Fitting a minibinder to a winged helix-turn-helix protein

An exposed protein surface that mixes aromatic rings with polar groups sets a binder two tasks at once: to cover the rings and to leave the polar groups with partners as water is displaced. The target here, a winged helix-turn-helix domain-containing protein from Enterobacterales, offers such a site, formed largely by helices, with contributions from loops and a strand.

Target sequence: MNLDKRIKIRNLDVLTPAGEKFRLRWKEYQILSLLVARSPELVTRTEIIENIWKGTYCSDSTINQTIKSIRQKISDGEHTLIRTIPRLGYKVENQAVFHFIWLC

Starting binder sequence: DDEEEELIEKIAEIIVDKLLKLGKDKAVTFIGKLAIGVDEKNYDLFEKIMSKVSKIFKEKLKEEENQ

Here is the predicted structure of the unmutated complex.
């Protein structure tokens, strides 16, 4: 994959191919990291809650808003980078669109 | 705090050594698993550690280019 087309993630900072820069909230970073690590597999809503909200309450609305916020920050308005699997959860089909960077 | 900075350096060095042994996909998974285990109140410490990891990792890559 050409680096110019990838979404770059350095710590919590996101740089889109169009040059827009956003900062992820911690739970947004944790969820995106989980989806990418599991790619291309489905990650259920229950799995997200258990991994990210360990021992604390998380409503369906909270997960929905968190995913919506991530999508906005990575310019995924068409829901093609993070796909919703209705009633089940979410997945990242192609992890290669993301480049987690430690070298900047 | 000098003790905190020393600990951050030691943890970062351990992480770099692990990353150098992993393949690219395994490295991303490894860092993701570490982040998932960090409470929200400690994300600043995670960022400090990863900034140091980045610095040390760049230094080790530069050394390999000179060989």
């Amino acid at each position: 994959m050409n680096l110019d087309k990838r979404i770059k993630i350095r710590n919590l900072d996101v740089l889109t191919p169009a040059g827009e820069k956003f900062r992820l909230r911690w739970k947004e970073y944790q969820i995106l990291s989980l989806l990418v690590a599991r790619s291309p597999e489905l990650v259920t809503r229950t799995e997200i809650i258990e991994n990210i909200w360990k021992g604390t309450y998380c409503s369906d609305s909270t997960i929905n808003q968190t995913i919506k916020s991530i999508r906005q920050k990575i310019s995924d308005g068409e829901h093609t980078l993070i796909r919703t699997i209705p009633r089940l959860g979410y997945k990242v089909e192609n992890q290669a669109v993301f480049h987690f960077i430690w070298l900047c | 705090d000098d003790e905190e900075e020393e600990l951050i350096e030691k943890i970062a060095e351990i992480i770099v050594d692990k990353l150098l042994k992993l393949g690219k996909d395994k490295a991303v998974t490894f860092i993701g698993k570490l982040a998932i285990g960090v409470d929200e109140k400690n994300y600043d410490l995670f960022e400090k550690i990863m900034s140091k990891v980045s610095k040390i990792f760049k230094e080790k890559l530069k050394e390999e280019e000179n060989q």

The binder has 67 residues and meets the target through its second helix, its third helix and the loop between them. Every structure and outcome below reflects how a computer model sees the interface, and none comes from an experiment. Each round edits the binder and compares the variant with the running best, initially the starting design.

On the matter of T29R, the edit in round 1, predicted binding is essentially unaffected. The binder's T29, in helix 2, only grazes the target's A37. Arginine reaches farther, packing against A37 and hydrogen bonding to its backbone. An exposed hydrogen bond may do little more than replace one to water, and the edit is not kept.

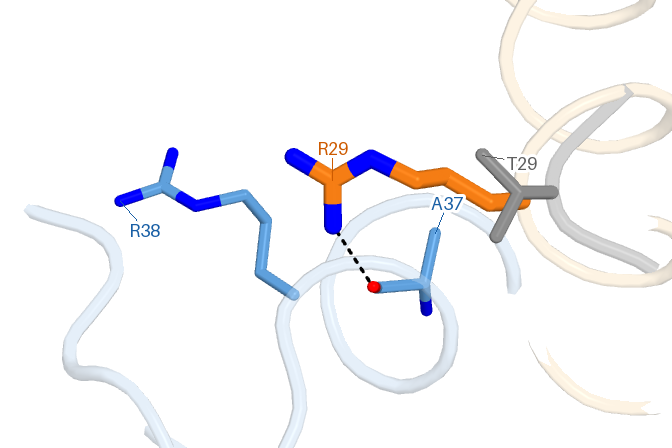
T29R beside the target's A37 and R38, with the old side chain in gray, the new one in orange and target residues in blue. Each close-up shows one of several predicted models, with close polar atoms joined by dashes; some don't hold up in repeat predictions, and the text doesn't count them.

In round 2, simulations have the E47D variant binding far less favorably than the running best. The binder's E47, in helix 3, rests against the target's N11 and L12 and forms a salt bridge with its R23. Aspartate keeps the charge but is one methylene shorter, and the model can no longer place the binder reliably. Lost reach is a plausible cause. E47 stays.

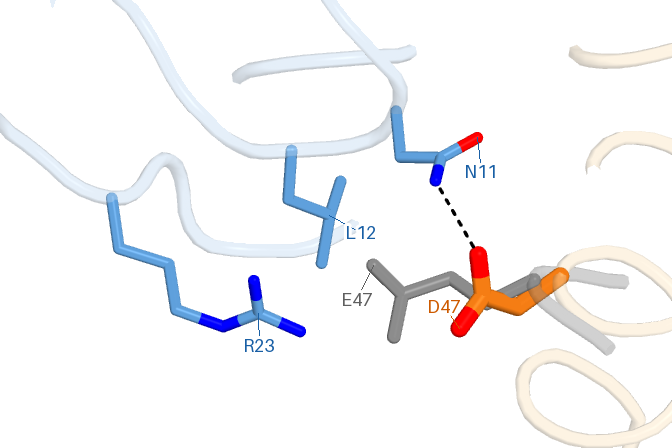
E47D with the target's N11, L12 and R23.

Round 3 brings A35Q+K58R, which pushes predicted binding sharply downward. The binder's A35, in helix 2, sits against the target's W26 and Y29, with a backbone hydrogen bond to Q30, while K58 in helix 3 only brushes the target's C104. The variant has no dependable docked arrangement. Glutamine may crowd the rings, but the edits cannot be judged separately, and both are dropped.

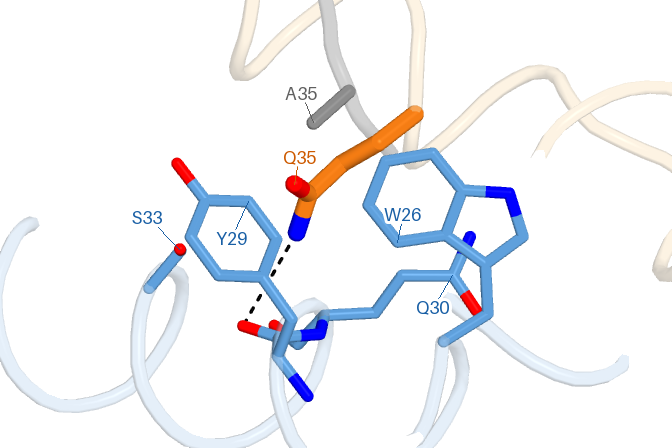
A35Q with the target's W26, Y29, Q30 and S33.

Round 4 examines S51A, and the prediction is greatly reduced binding. The binder's S51, in helix 3, makes only glancing contact with the target's N11, yet removing its hydroxyl leaves the placement of the binder uncertain. So small a contact does not explain so large a loss. Serine is retained.

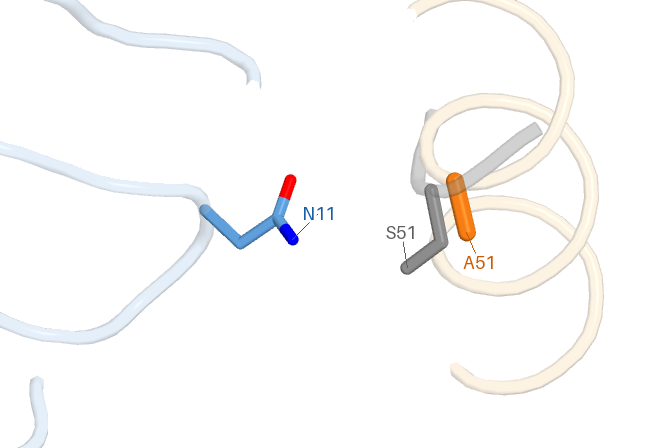
S51A near the target's N11.

Relative to the running best, A35P in round 5 makes the predicted interaction much weaker. Alanine's contacts with the target's W26, Y29 and Q30 give way to no convincing bound structure. Proline restricts the backbone and lacks the amide hydrogen used within a helix, which this design may be unable to accommodate. The starting design remains the running best.

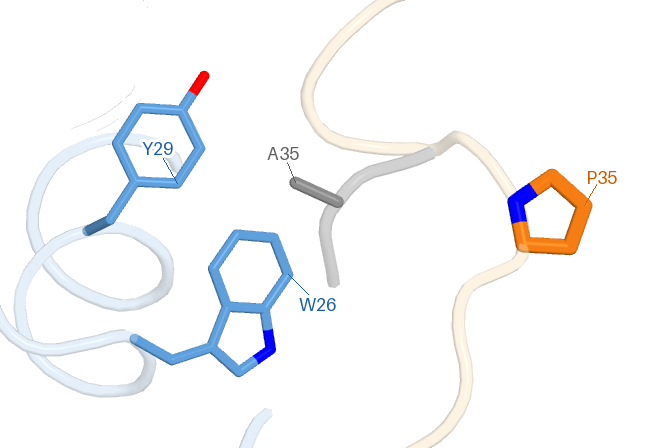
A35P, with the variant laid onto the earlier design's pose beside the target's W26 and Y29.

With E47F in round 6, predicted binding improves. Phenylalanine gives up the salt bridge to the target's R23, keeps the contacts with N11 and L12, and extends to W26 and Y29, while the binder's neighboring F46 loses touch with Y29. A ring laid among leucine and aromatic side chains buries nonpolar surface, which probably outweighs an exposed charge pair. E47F enters the running best.

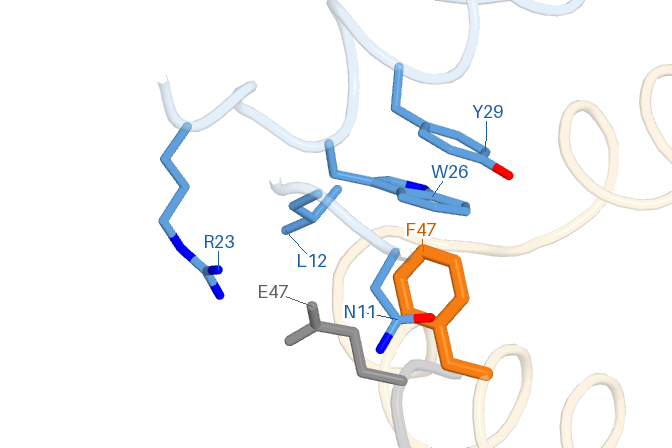
E47F with the target's N11, L12, R23, W26 and Y29.

The V38A variant of round 7 binds far less favorably in simulations than the running best. From the loop, the binder's V38 packs against the target's W26 and makes backbone hydrogen bonds to W26 and Q30. Alanine still touches W26 but loses the hydrogen bond to it, and renewed contact between the binder's F46 and the target's Y29 does not compensate. Valine's branched side chain may hold the loop in position for bonding, and it stays.

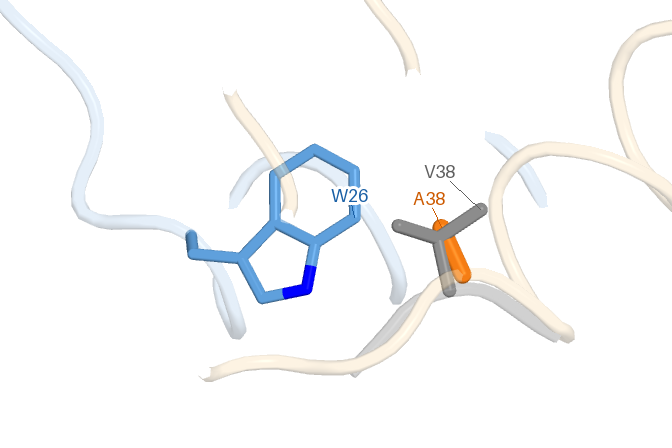
V38A against the target's W26.

Round 8 returns to A35P, now alongside F47, and the edit pushes predicted binding upward. In this background alanine touches the target's Y29 but not W26. Proline contacts both and preserves the backbone hydrogen bond to Q30. Nearby, the binder's G32 gains a backbone hydrogen bond to the target's S33, and its K33 meets the target's L34, though close to the like charge of R38. The binder's I36 loses its contacts with the target's Q30 and I52.

Proline rings stack well on aromatic faces, and F47 may secure the interface enough for that advantage to count. Rounds 5 and 8 show that an edit's value can depend on the rest of the sequence. A35P is carried forward.

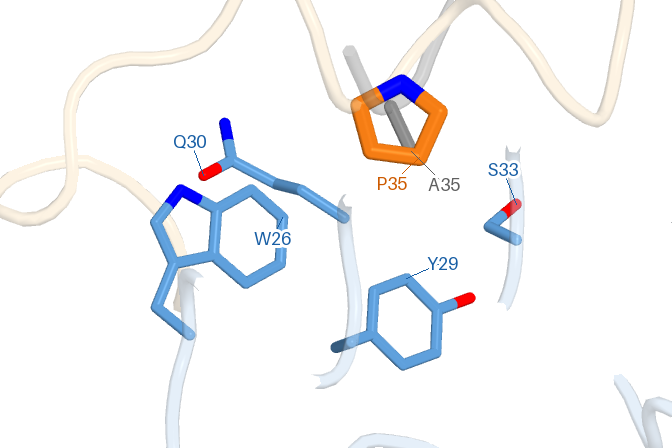
A35P with the target's W26, Y29, Q30 and S33.

For E40M, in round 9, the prediction is a large reduction in binding. The binder's E40, in the loop, lies against the target's W26, whereas methionine scarcely reaches it. The contacts from the binder's G32 to the target's S33, and from K33 to the target's L34, also disappear. Greater hydrophobicity thus gives no better packing here, and the distant losses suggest that the binder shifts. E40 is retained.

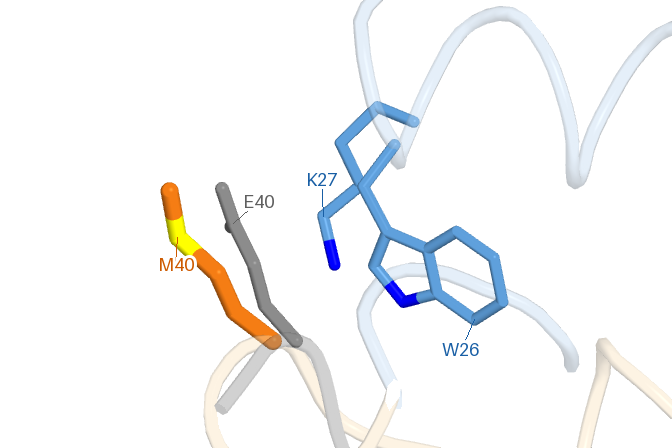
E40M with the target's W26 and K27.

Relative to the running best, D2S+G32L in round 10 makes the predicted interaction stronger. Position 2, in helix 1, has no lasting target contact as either residue. In helix 2, leucine keeps glycine's backbone hydrogen bond to the target's S33 and adds packing against V36, A37 and F100. The binder's K33 moves from the target's L34 to A37, away from R38. Covering this nonpolar patch is the likelier source of the gain, although neither edit is tested alone. Both are kept.

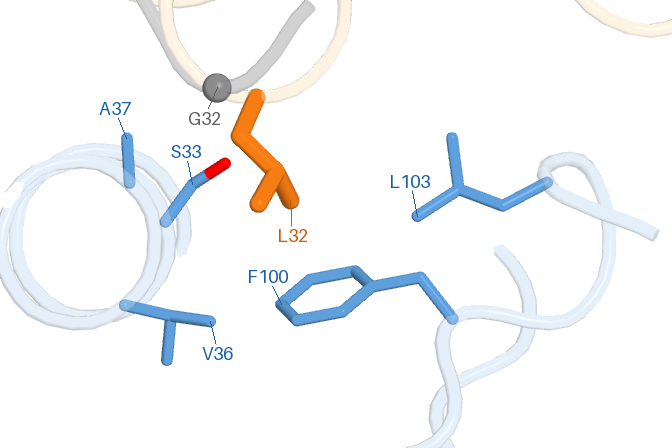
G32L with the target's S33, V36, A37, F100 and L103.

As for I31F in round 11, predicted binding suffers. Both side chains at this helix 2 position pack against the target's W102, and the binder's I36 even gains contact with the target's Q30 and I52. The contacts give no clear reason for the decline, though a broad, rigid ring may fit less well than isoleucine. I31 stays.

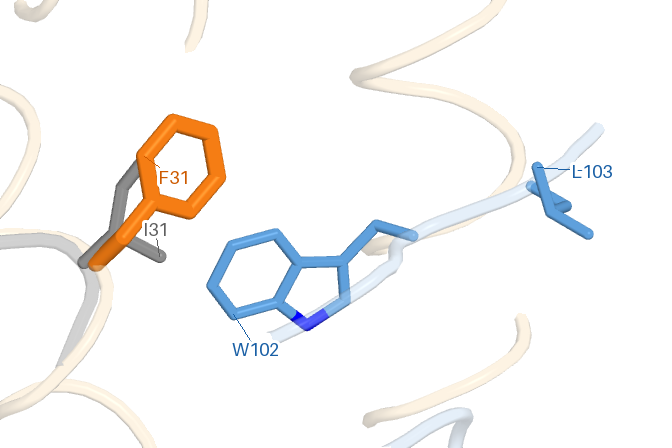
I31F with the target's W102 and L103.

In simulations for round 12, the Y43A variant binds about as favorably as the running best. The binder's Y43, in helix 3, touches the target's L12 and W26, and alanine keeps only W26. The binder's E40 loses the salt bridge it makes to the target's K27 in the running best, while I36 picks up the target's Q30 and I52. Either these changes balance or the ring contributes little. The edit is not adopted.

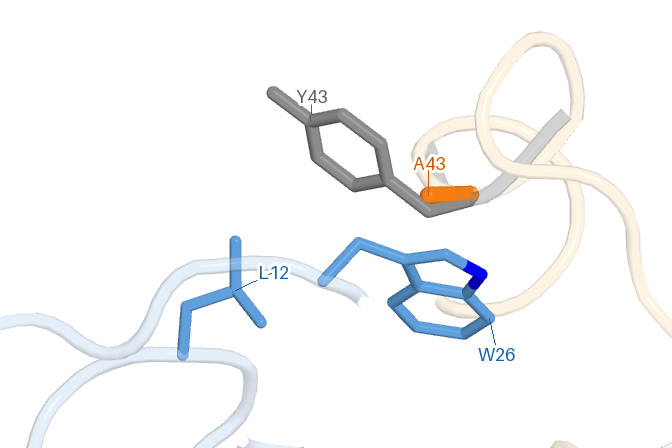
Y43A with the target's L12 and W26.

F47T, in round 13, drives predicted binding steeply downward. Threonine has only a faint contact with the target's N11 and L12 and none with W26 or Y29. The binder's L32 also trades its backbone hydrogen bond to the target's S33 for simple packing. Like aspartate earlier, threonine seems too short to span this space, and F47 remains.

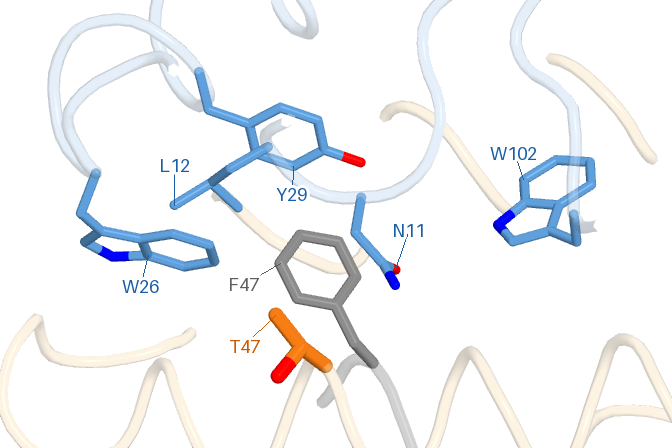
F47T with the target's N11, L12, W26, Y29 and W102.

Round 14 considers I36L, predicted to do little or nothing to binding. At this helix 2 position, either isomer packs against the target's L34 and N51 and makes a backbone hydrogen bond to K54. The site appears indifferent to where the side chain branches. The running best keeps isoleucine.

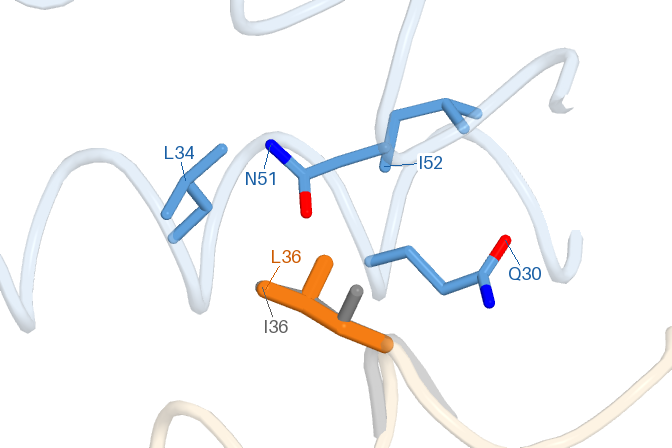
I36L with the target's Q30, L34, N51 and I52.

Compared with the running best, V28A+F47K in round 15 makes the predicted interaction weaker. Neither valine nor alanine at position 28, in helix 2, holds a contact with the target. Lysine at 47 loses all of phenylalanine's packing, and the binder's E40 loses its salt bridge to the target's K27. New contacts from the binder's I36 and V53, to the target's Q30 and W102 respectively, do not make up the difference. Removing the ring is the probable cause, but the pairing leaves that unproven. Neither edit is kept.

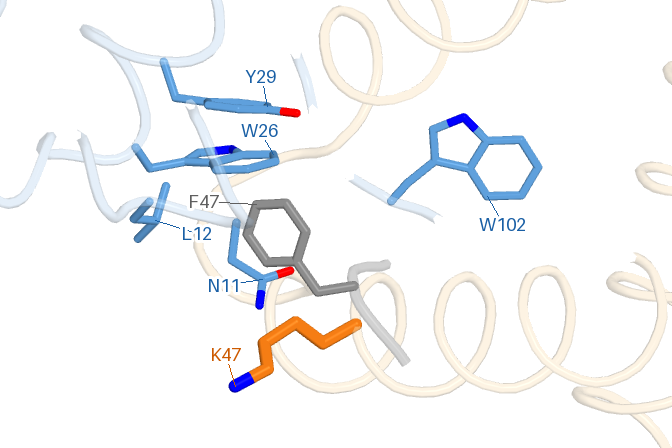
F47K with the target's N11, L12, W26, Y29 and W102.

With V28K+I36L in round 16, predicted binding is about unchanged. Lysine reaches the target where valine does not, hydrogen bonding to Q95 and lying against L103, while L36 again reproduces isoleucine's contacts. Since I36L alone is neutral, the lysine seems to add little, perhaps because pinning a flexible side chain has its own cost. The pair is set aside.

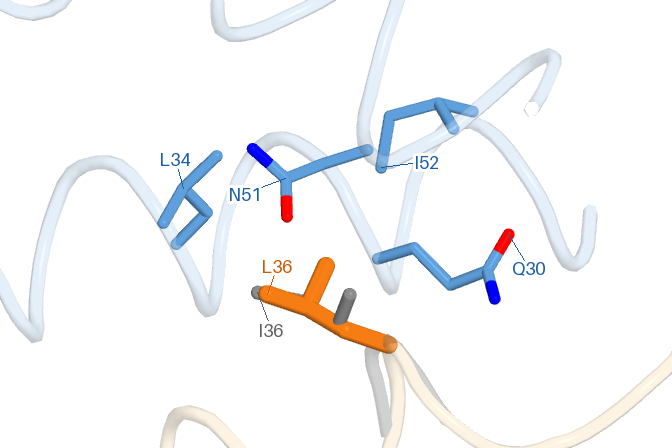
I36L with the target's Q30, L34, N51 and I52.

The S51E variant of round 17 binds in simulations about as favorably as the running best. Neither serine nor glutamate maintains contact with the target in this background, which may be why the added charge is tolerated. The sensitivity to alanine in round 4 arose in a different design and remains unexplained. S51 stays.

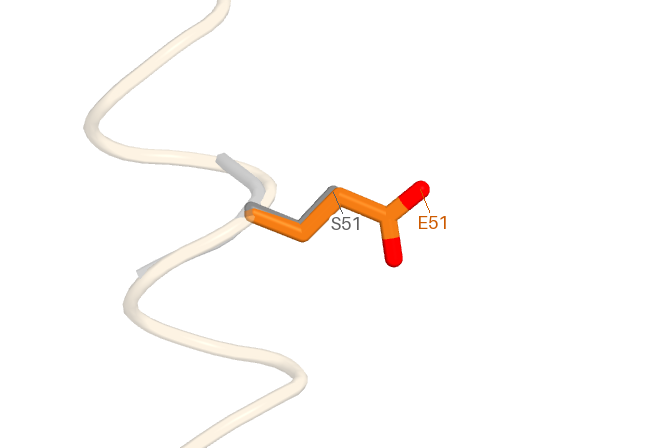
S51E, with no target residue close enough to be drawn.

In round 18, P35H+S54Y pushes predicted binding far downward. Histidine hydrogen bonds to and packs against the target's Y29 and W102 and keeps the backbone bond to Q30, but it abandons W26. In helix 3, tyrosine exchanges serine's slight contact with the target's W102 for packing on I101. The binder's L32 loses the target's S33, V36 and F100 and meets L34 instead, while I36 regains the target's Q30 and I52. The bulkier residues may displace helix 2, though their separate effects are unknown. Both are discarded.

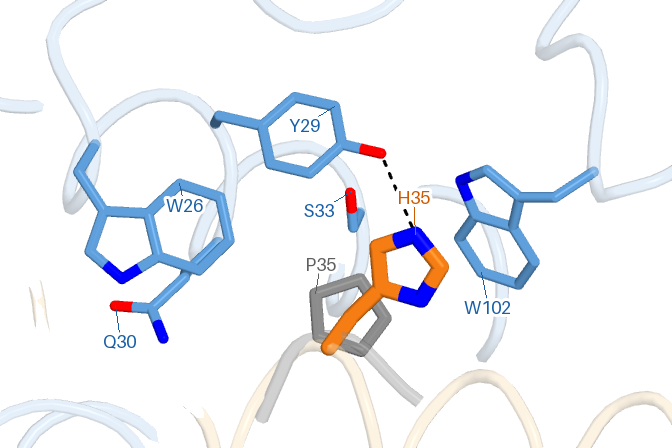
P35H with the target's W26, Y29, Q30, S33 and W102.

The best design overall is that of round 10, carrying D2S+G32L+A35P+E47F. It is predicted to bind far better than the starting design, and its interface is modelled with confidence.

Final binder sequence: DSEEEELIEKIAEIIVDKLLKLGKDKAVTFILKLPIGVDEKNYDLFFKIMSKVSKIFKEKLKEEENQ

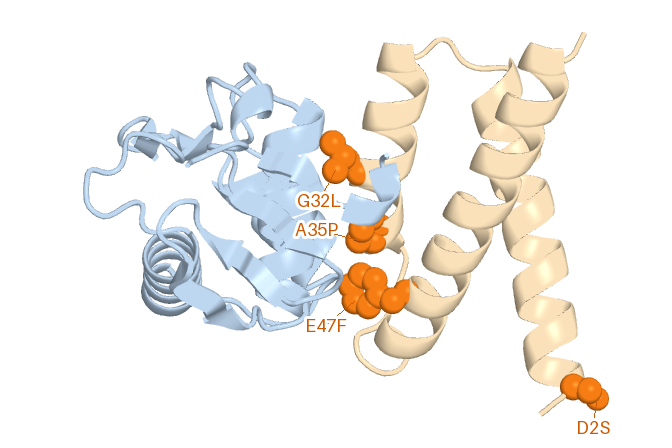
The whole final complex, with the target in pale blue, the binder in pale orange and side chains that differ from the start as orange spheres.

For this target, the predictions favor close nonpolar packing around its W26 and Y29, supported by backbone hydrogen bonds. Binder position 47 is best served by an aromatic ring that also reaches the target's N11 and L12. Position 35 favors a compact residue, with proline preferred once F47 is present, and the loop favors valine at 38 and glutamate at 40, both against the target's W26. Leucine at 32 appears to suit the target's V36, A37 and F100. The binder's I31 and M50 cover the target's W102, and position 36 accepts isoleucine or leucine against the target's L34 and N51.

The predictions argue against short or polar replacements for the binder's F47, alanine at 38, methionine at 40 and phenylalanine at 31, and, less certainly, against larger polar residues at 35. Extra hydrogen bonds from positions 28 and 29 bring no evident gain, and the ring at 43 appears dispensable. The favored binder fills the space around the target's aromatic residues while keeping its backbone bonded to the target's W26, Q30 and S33.